# Fitting a minibinder to a Stenotrophomonas secreted protein

The starting design is a 91-residue minibinder that lays its β-strands across an arginine-rich patch of helices and loops on a secreted protein from Stenotrophomonas.

Target sequence: MTGRRLLVLLMLLWPGVLLAEQTAQMSAAYQPDTGRKDIDAGLVDINYYVERHPDAFVDALHHQSGVARPQLQQWLQQPGRQAADLYLACQLAVIVEQPCQQLLQARDAAGDEGWQAALQAQQIRLDNRQWRALRQAIVRSYQVWARPLPQRLRGG

Starting binder sequence: MVEFKIKDPNLPYSGDILIQKVNGLYLVDADFYSKDEKEAKKVAKEIKKRFSDKSKTGDIYSDYYEDNSVLVVFFFTSYSPEEVKKRLLKN

Backbone model:
């Protein structure tokens, strides 16, 4: 009895389809939970921006944080990575003088508990000057991107 | 970018003010130090009064954060930074 093996290579794994489904699900459910409504609104909108302009995002974040572009690209491409979490980790890193990798790892370890839990685990409590510096970093990013500020950052 | 502090006890508020040009207007970004939400609401009303000309100033929005004892206020205005400072420092 002659057995013929036909290798059918049309097991179409569409990585783009799976990746698009993951990205849409994460964007729709994203809640940064920083404790600051203006910052959270900015972060939600940044996820949306990065989906369309990943190179401009990386360039601006490199210039603002000093983290090398290849490192930012590597983190951004990790499965399950929220672009806004990478953004906040590296902007906070400048403000609190900690490595971006350390803050990003703390965010990942906090899982669904969000940024307040991540910062608490690092024993970081931002003062008013630091929160303001973060808000101003976001405003500067939007100017570099030529993107209008979201409603909570515009005061409307 | 213009930054200054308000520490005059004769004014109904104290805080740190930042003014920067954004898209042809000025963004006024202010931290007003407020011991509680009652004081913060009074400060917010006073700022809205001082910037009430809607041909010059857009909607003024504020949030009070108790853990930092701060009223965060920001708005867009066509007033120059010098005019904003004058209006904030007027007794």
């Amino acid at each position: 009895m002659t057995g013929r093996r036909l290798l059918v290579l049309l097991m179409l794994l569409w990585p783009g389809v799976l990746l698009a489904e993951q990205t849409a699900q994460m964007s729709a459910a994203y809640q940064p939970d920083t404790g600051r409504k203006d910052i959270d609104a900015g972060l939600v909108d940044i996820n949306y921006y990065v989906e369309r302009h990943p190179d401009a995002f990386v360039d601006a974040l490199h210039h603002q944080s000093g983290v090398a572009r290849p490192q930012l690209q590597q983190w951004l491409q990790q499965p399950g990575r929220q672009a806004a979490d990478l953004y906040l980790a590296c902007q906070l890193a400048v403000i609190v003088e900690q490595p971006c990798q350390q803050l990003l790892q703390a965010r990942d370890a906090a899982g669904d508990e969000g940024w307040q839990a991540a910062l608490q685990a690092q024993q970081i409590r931002l003062d008013n000057r630091q929160w303001r510096a973060l808000r101003q970093a976001i405003v500067r990013s939007y100017q570099v991107w030529a993107r209008p500020l979201p409603q909570r950052l515009r005061g409307g | 970018m213009v930054e200054f502090k308000i520490k005059d006890p004769n004014l109904p508020y104290s805080g740190d003010i930042l003014i920067q040009k954004v898209n042809g207007l000025y963004l006024v970004d202010a931290d007003f130090y407020s011991k509680d939400e009652k004081e913060a609401k009074k400060v917010a009303k006073e700022i809205k009064k001082r910037f009430s000309d809607k041909s010059k100033t857009g909607d003024i929005y504020s949030d009070y954060y108790e853990d930092n004892s701060v009223l965060v206020v920001f708005f867009f205005t066509s007033y120059s930074p010098e005019e904003v400072k004058k209006r904030l420092l007027k007794n």

Every structure here is computed, and every effect comes from comparing predicted interfaces, not from measurement.

Binder strands 2 and 3 run along the target helix bearing R132, R135, Q136, V139 and Q143, with the binder's D29 and D31 forming salt bridges to R135. On strand 4, Y65 rests against the target's R36. On strand 5, F74 and F76 meet the target's C-terminal region.

Each step mutates the incumbent, the best binder design so far. Target residues named below are numbered 35 to 38 or above 120; all others belong to the binder.

## Contacts across the sheet

What happens on changing Y to K at position 65? The result is a far poorer predicted binder, and the start remains the incumbent. Y65 lies against the target's R36 and hydrogen-bonds to the backbone of K37, whereas the lysine variant cannot be placed reliably. Trading a ring for a positive charge beside these basic residues is a plausible cause.

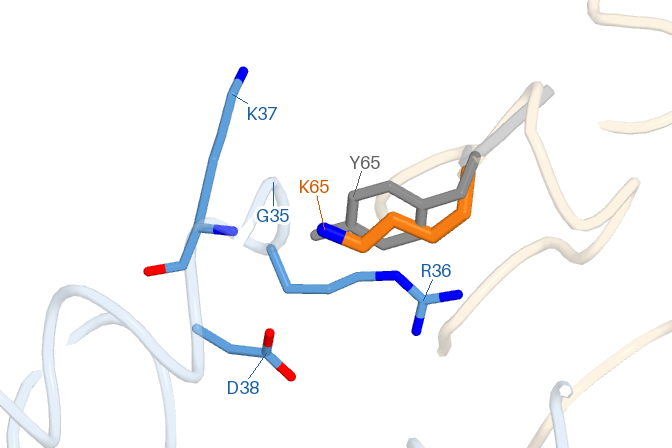
Y to K at position 65, overlaid on the earlier pose near target R36 and K37, with the old side chain gray, the new one orange and target residues blue. Dashes in these pictures mark polar contacts in a single prediction; the discussion ignores those that don't recur across predictions.

How does L to V at position 18 compare? Predicted binding is about unchanged, so leucine stays. Both side chains touch the target's Q136, suggesting that a shorter aliphatic group suffices here. Nearby, the binder's D31 gains a salt bridge to R132, while D29 loses its backbone hydrogen bond to that arginine.

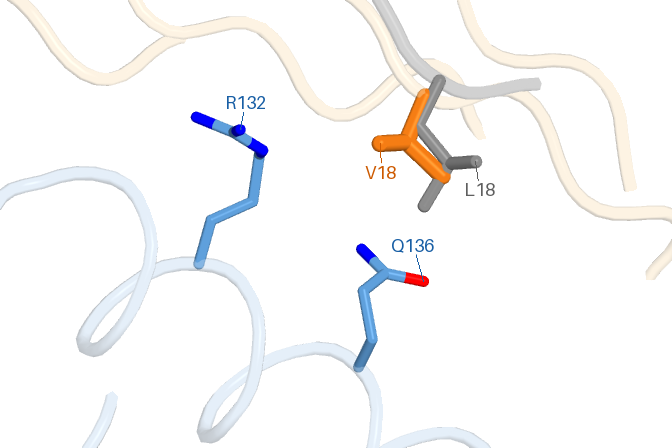
L to V at position 18, beside target R132 and Q136.

What follows from V to F at position 22 with S to A at position 34? The pair outperforms the incumbent in silico and is carried forward. V22 only grazes the target's V139 and Q143, but the phenyl ring settles against both and reaches Y142 and L149. Position 34, in a loop, makes no lasting contact either way. The ring's added coverage is the likelier explanation, although neither mutation is tested alone.

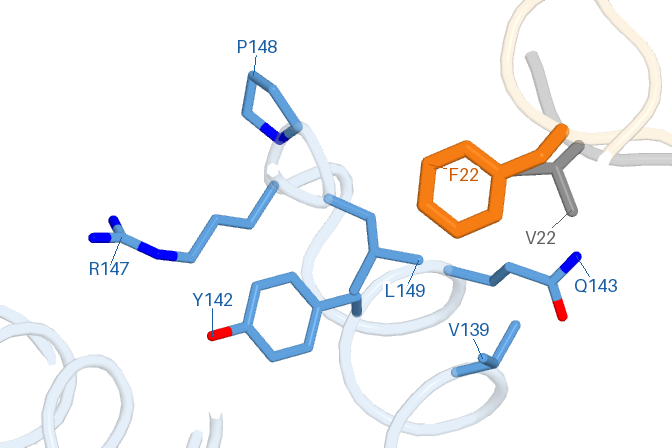
V to F at position 22, among target V139, Y142, Q143 and L149.

What about Y to N at position 61, V to Q at position 70 and F to P at position 76? There is no clear predicted gain or loss, and the incumbent stands. N61 hydrogen-bonds to the target's R152, where tyrosine leans on Q151 and R152. Q70 adds a hydrogen bond to R36 as the binder's N68 gives one up, and P76 touches R154 instead of L149. These exchanges may roughly cancel.

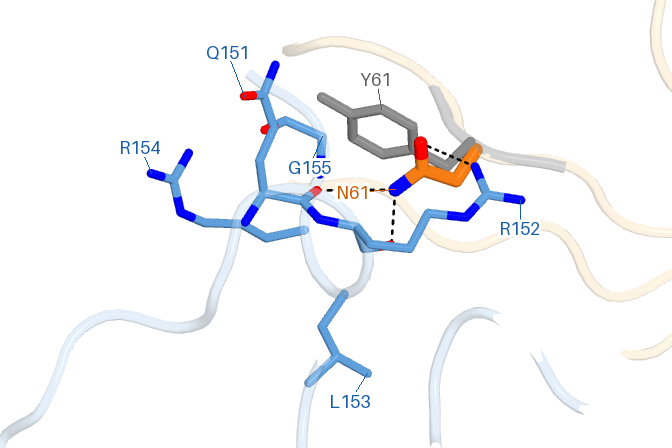
Y to N at position 61, beside the target stretch from Q151 to G155.

## The central helix and its flanks

What does D to L at position 31 do? It is predicted to destabilize the complex severely and is set aside. D31, on strand 3, pairs with the target's R135, which leucine cannot do, and no dependable arrangement of the two proteins emerges. In this background, the salt bridge appears to matter.

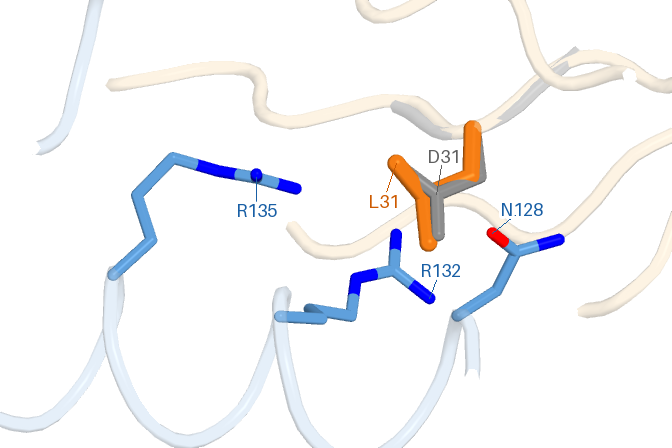
D to L at position 31, overlaid on the earlier pose near target N128, R132 and R135.

How do L to Q at position 18, D to E at position 63 and F to W at position 76 fare? Together they bring a large predicted loss, and none is kept. The local contacts do not explain it: Q18 hydrogen-bonds to the target's Q136, E63 retains a salt bridge to K37, and W76 touches R154 as well as L149. Elsewhere, the binder's F22 leaves Y142 and L149, and K21 loses its backbone hydrogen bond to Q143, so that end of strand 2 may sit less well.

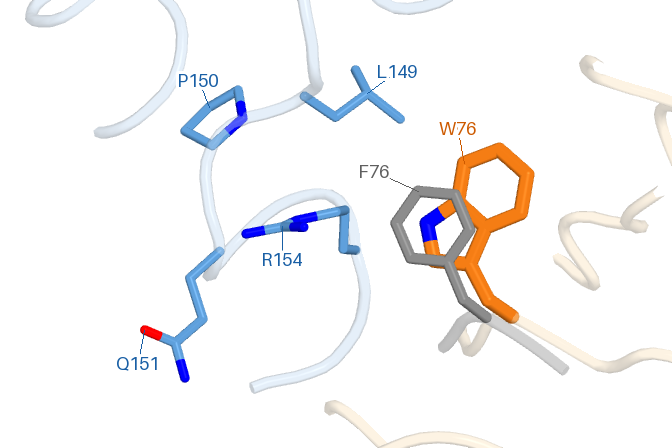
F to W at position 76, with target L149, P150, Q151 and R154.

What comes of Y to D at position 65 plus F to D at position 76? This variant underperforms in silico, so both rings stay. D65 forms a salt bridge with the target's R36, and D76 forms one with R154 alongside a backbone hydrogen bond. However, the ring contacts with R36 and L149 disappear, as does the bond to K37's backbone. Complementary charge seems not to repay the lost packing.

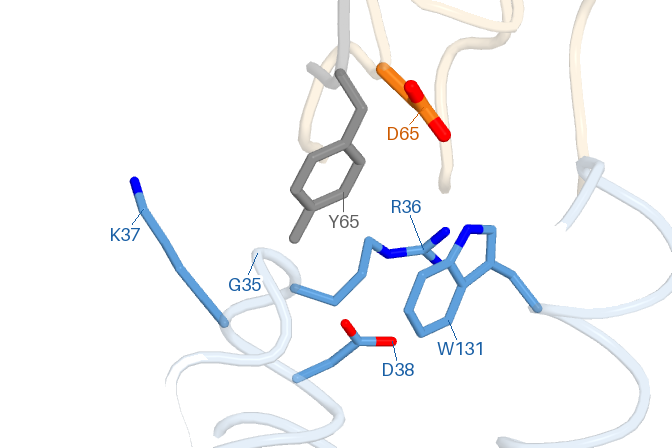
Y to D at position 65, near target R36, K37 and W131.

What is the effect of Q to N at position 20, D to L at position 31 and Y to D at position 33? The combination is a better predicted binder and becomes the incumbent. N20 preserves the hydrogen bond to the target's Q136. L31 gives up the R135 salt bridge to lie against N128, R129 and R132. Y33 only brushes N128, and D33 has no persistent partner. Meanwhile, the binder's E3 gains salt bridges to R129 and R132, and D16 gains one to R129.

The same leucine causes a large predicted loss on its own, so its effect depends on its companions. Perhaps smaller side chains at position 20 or 33 let the sheet settle differently, or D33 restores useful negative charge.

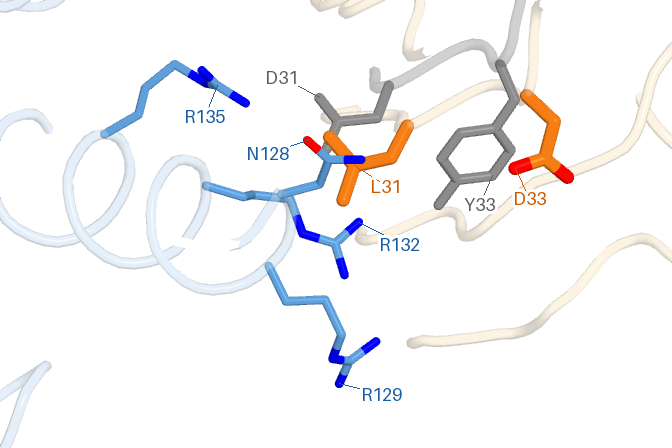
D to L at position 31 and Y to D at position 33, with target N128, R129, R132 and R135.

Where do K to T at position 21 and F to R at position 74 lead? They give a much poorer predicted binder, with no trustworthy placement, and are dropped. K21 hardly reaches the target's Q143, but F74 nestles among D38, R135, R152 and L153. An arginine in that largely basic neighborhood is the more likely culprit, though the step does not separate the two.

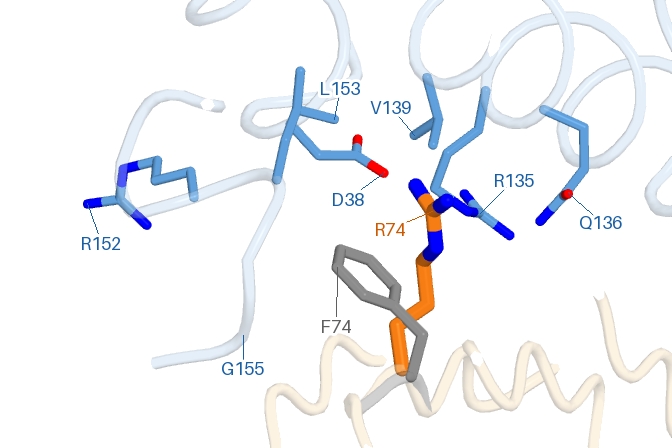
F to R at position 74, overlaid on the earlier pose among target D38, R135, R152 and L153.

## Strand 2 and its neighbors

How does the design respond to L to F at position 18? It underperforms by a wide margin in silico, and leucine remains. Either residue contacts the target's R132 and Q136, but with phenylalanine the binder's D29 loses its backbone hydrogen bond to R132 and L31 parts from R129. Since valine is tolerated in the starting design, the ring may simply be too bulky here.

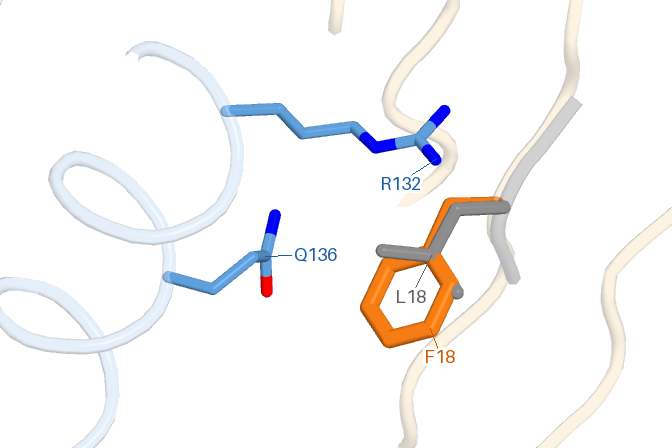
L to F at position 18, beside target R132 and Q136.

What results from N to E at position 20, L to E at position 31 and V to Y at position 72? The predicted loss is large, and the incumbent holds. Beforehand, N20 hydrogen-bonds to the target's Q136, L31 covers N128, R129 and R132, and V72 scarcely meets R36 and R135. The variant's position is too uncertain to show which mutation is responsible, but extra acid evidently does not guarantee a fit to this basic surface.

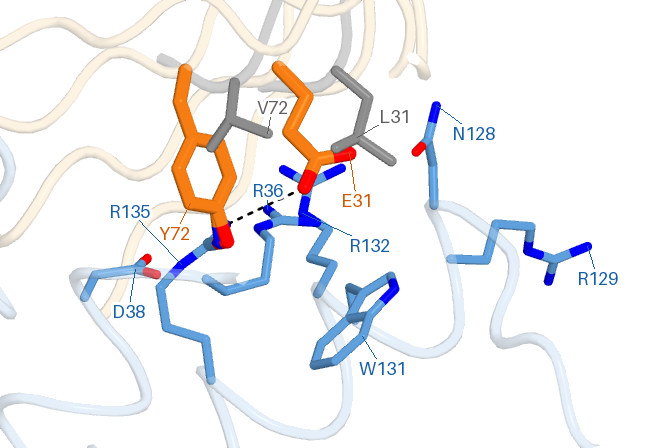
L to E at position 31 and V to Y at position 72, near target R36, N128, R129, R132 and R135.

What of N to D at position 20, F to V at position 22 and L to D at position 31? These mutations are predicted to destabilize the complex and are not adopted. D20 keeps only a faint contact with the target's Q136, and V22 holds Q143 but loses V139 and L149. D31 recovers the R135 salt bridge, while the binder's E3 loses its bridge to R129 and D16 loses those to R129 and R132. The recovered pairing apparently does not cover these costs.

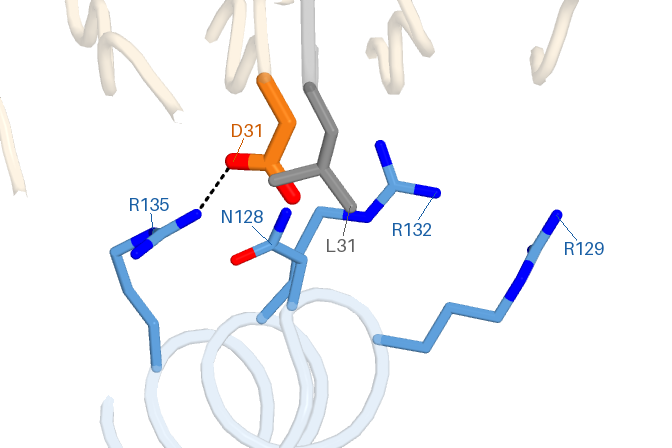
L to D at position 31, with target N128, R129, R132 and R135.

How do I to F at position 17, D to G at position 29 and V to I at position 70 turn out? The variant is a far poorer predicted binder, lacks a credible docked structure and is discarded. I17 is marginal to the interface, and V70 touches the target's N128. D29 is much busier, bonding with R132, R135 and Q136. Glycine removes its carboxylate and tends to weaken strands, making that mutation the leading suspect.

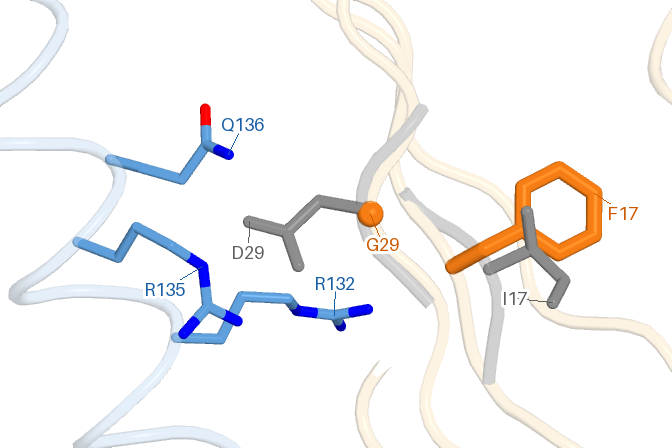
D to G at position 29 and I to F at position 17, overlaid on the earlier pose near target R132, R135 and Q136.

What happens with D to I at position 16 and D to G at position 63? A steep predicted loss follows, so both aspartates stay. D16 forms salt bridges with the target's R129 and R132, whereas D63 by now only skims K37. The variant finds no convincing seat on the target. Losing D16's charge could account for that, though glycine in strand 4 may contribute.

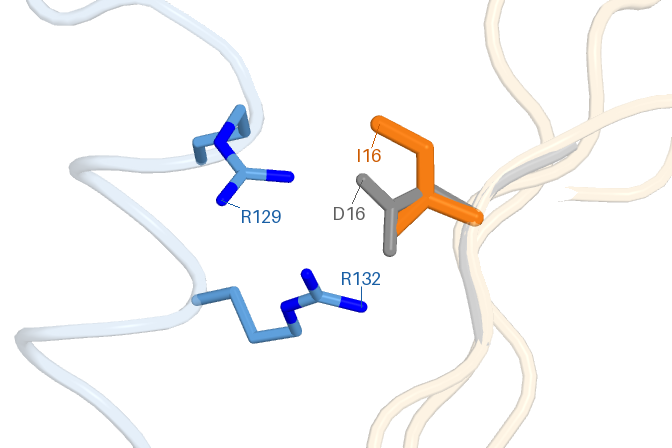
D to I at position 16, overlaid on the earlier pose beside target R129 and R132.

## Around strands 3 and 5

What do F to Y at position 22, Y to F at position 65 and F to D at position 74 produce? They are predicted to destabilize the complex greatly, leaving its geometry unresolved, and are not retained. The first two conserve the rings that face the target's V139 and R36, respectively. The third removes the ring lodged between R135, R152 and L153 and puts an acid near the target's D38. It looks the most disruptive, but is not isolated.

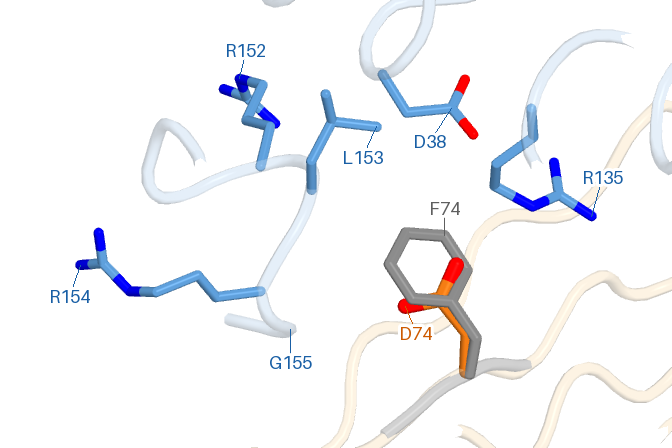
F to D at position 74, overlaid on the earlier pose among target D38, R135, R152 and L153.

How does L to D at position 31 perform with V to T at position 70? The pair makes a poorer predicted binder, and the incumbent continues. T70 adds a hydrogen bond to the target's N128, and D31 exchanges leucine's packing for the R135 salt bridge. Once again, the binder's D16 loses its bridges to R129 and R132. The repetition suggests that, in this background, L31 helps hold those arginines and D16 together.

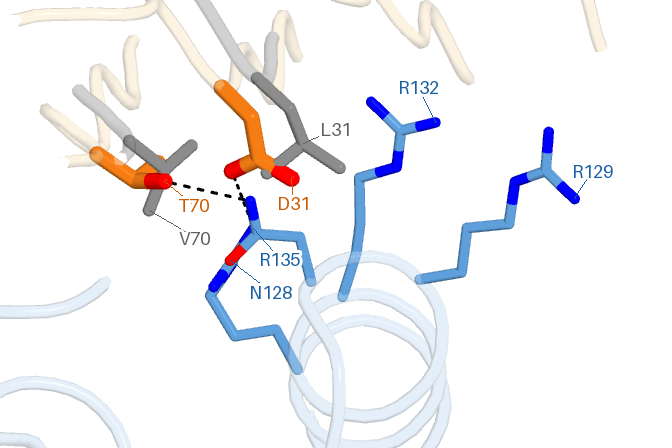
L to D at position 31 and V to T at position 70, with target N128, R129, R132 and R135.

What does L to Y at position 27 bring? It is predicted to stabilize the complex, and this variant takes over as incumbent. Leucine touches the target's V139. Tyrosine keeps that contact, extends to Q136 and hydrogen-bonds to the backbone of L153, while the binder's F74 picks up R154. The credit belongs to this single mutation, probably because a long ring with a polar tip can span the central helix and the C-terminal region.

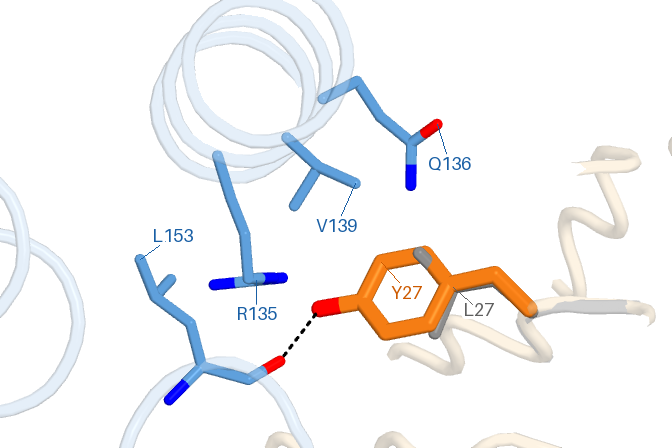
L to Y at position 27, among target R135, Q136, V139 and L153.

What follows from L to E at position 31, V to I at position 72 and F to N at position 74? The trio underperforms heavily in silico and is left behind. E31 forms salt bridges with the target's R132 and R135, and I72 reaches R135. Yet N74 only grazes D38 and R154, where phenylalanine fills the space between D38, R135 and R152 through G155. The binder's E3 and D16 also lose their bridges to R129. Either loss may outweigh the new contacts.

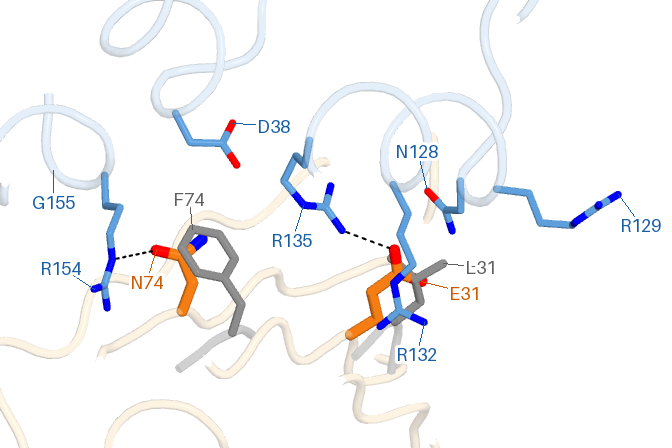
F to N at position 74 and L to E at position 31, near target D38, R129, R132, R135 and R154.

## The whole interface

The best design carries Q to N at position 20, V to F at position 22, L to Y at position 27, D to L at position 31, Y to D at position 33 and S to A at position 34. It is a far better predicted binder than the start, with a confidently modelled interface.

Final binder sequence: MVEFKIKDPNLPYSGDILINKFNGLYYVDALFDAKDEKEAKKVAKEIKKRFSDKSKTGDIYSDYYEDNSVLVVFFFTSYSPEEVKKRLLKN

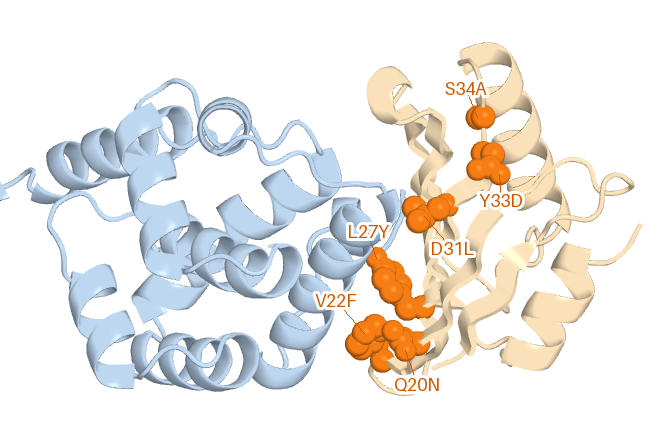
The final complex, with the target pale blue, the binder pale orange and side chains that differ from the start shown as orange spheres.

The predictions favor well-placed acids combined with broad packing. The binder's E3 and D16 pair with the target's R129 and R132, while D29 engages R132, R135 and Q136. Beside them, the favored choices are a modest aliphatic residue at position 18, a neutral amide at position 20 and leucine at position 31, the last only in the company of N20 and D33.

Aromatic rings carry much of the rest: F22 against the target's V139 and Q143, Y27 reaching the backbone of L153, Y65 on R36, and F74 and F76 against the C-terminal region. Several of these preferences rest on grouped mutations and are less certain than the case for Y27.

The predictions disfavor a bulky ring at position 18, lysine at position 65, and combinations that remove D16, D29 or F74. Above all, they caution against trading a well-seated ring for an acid merely because this target is rich in arginine.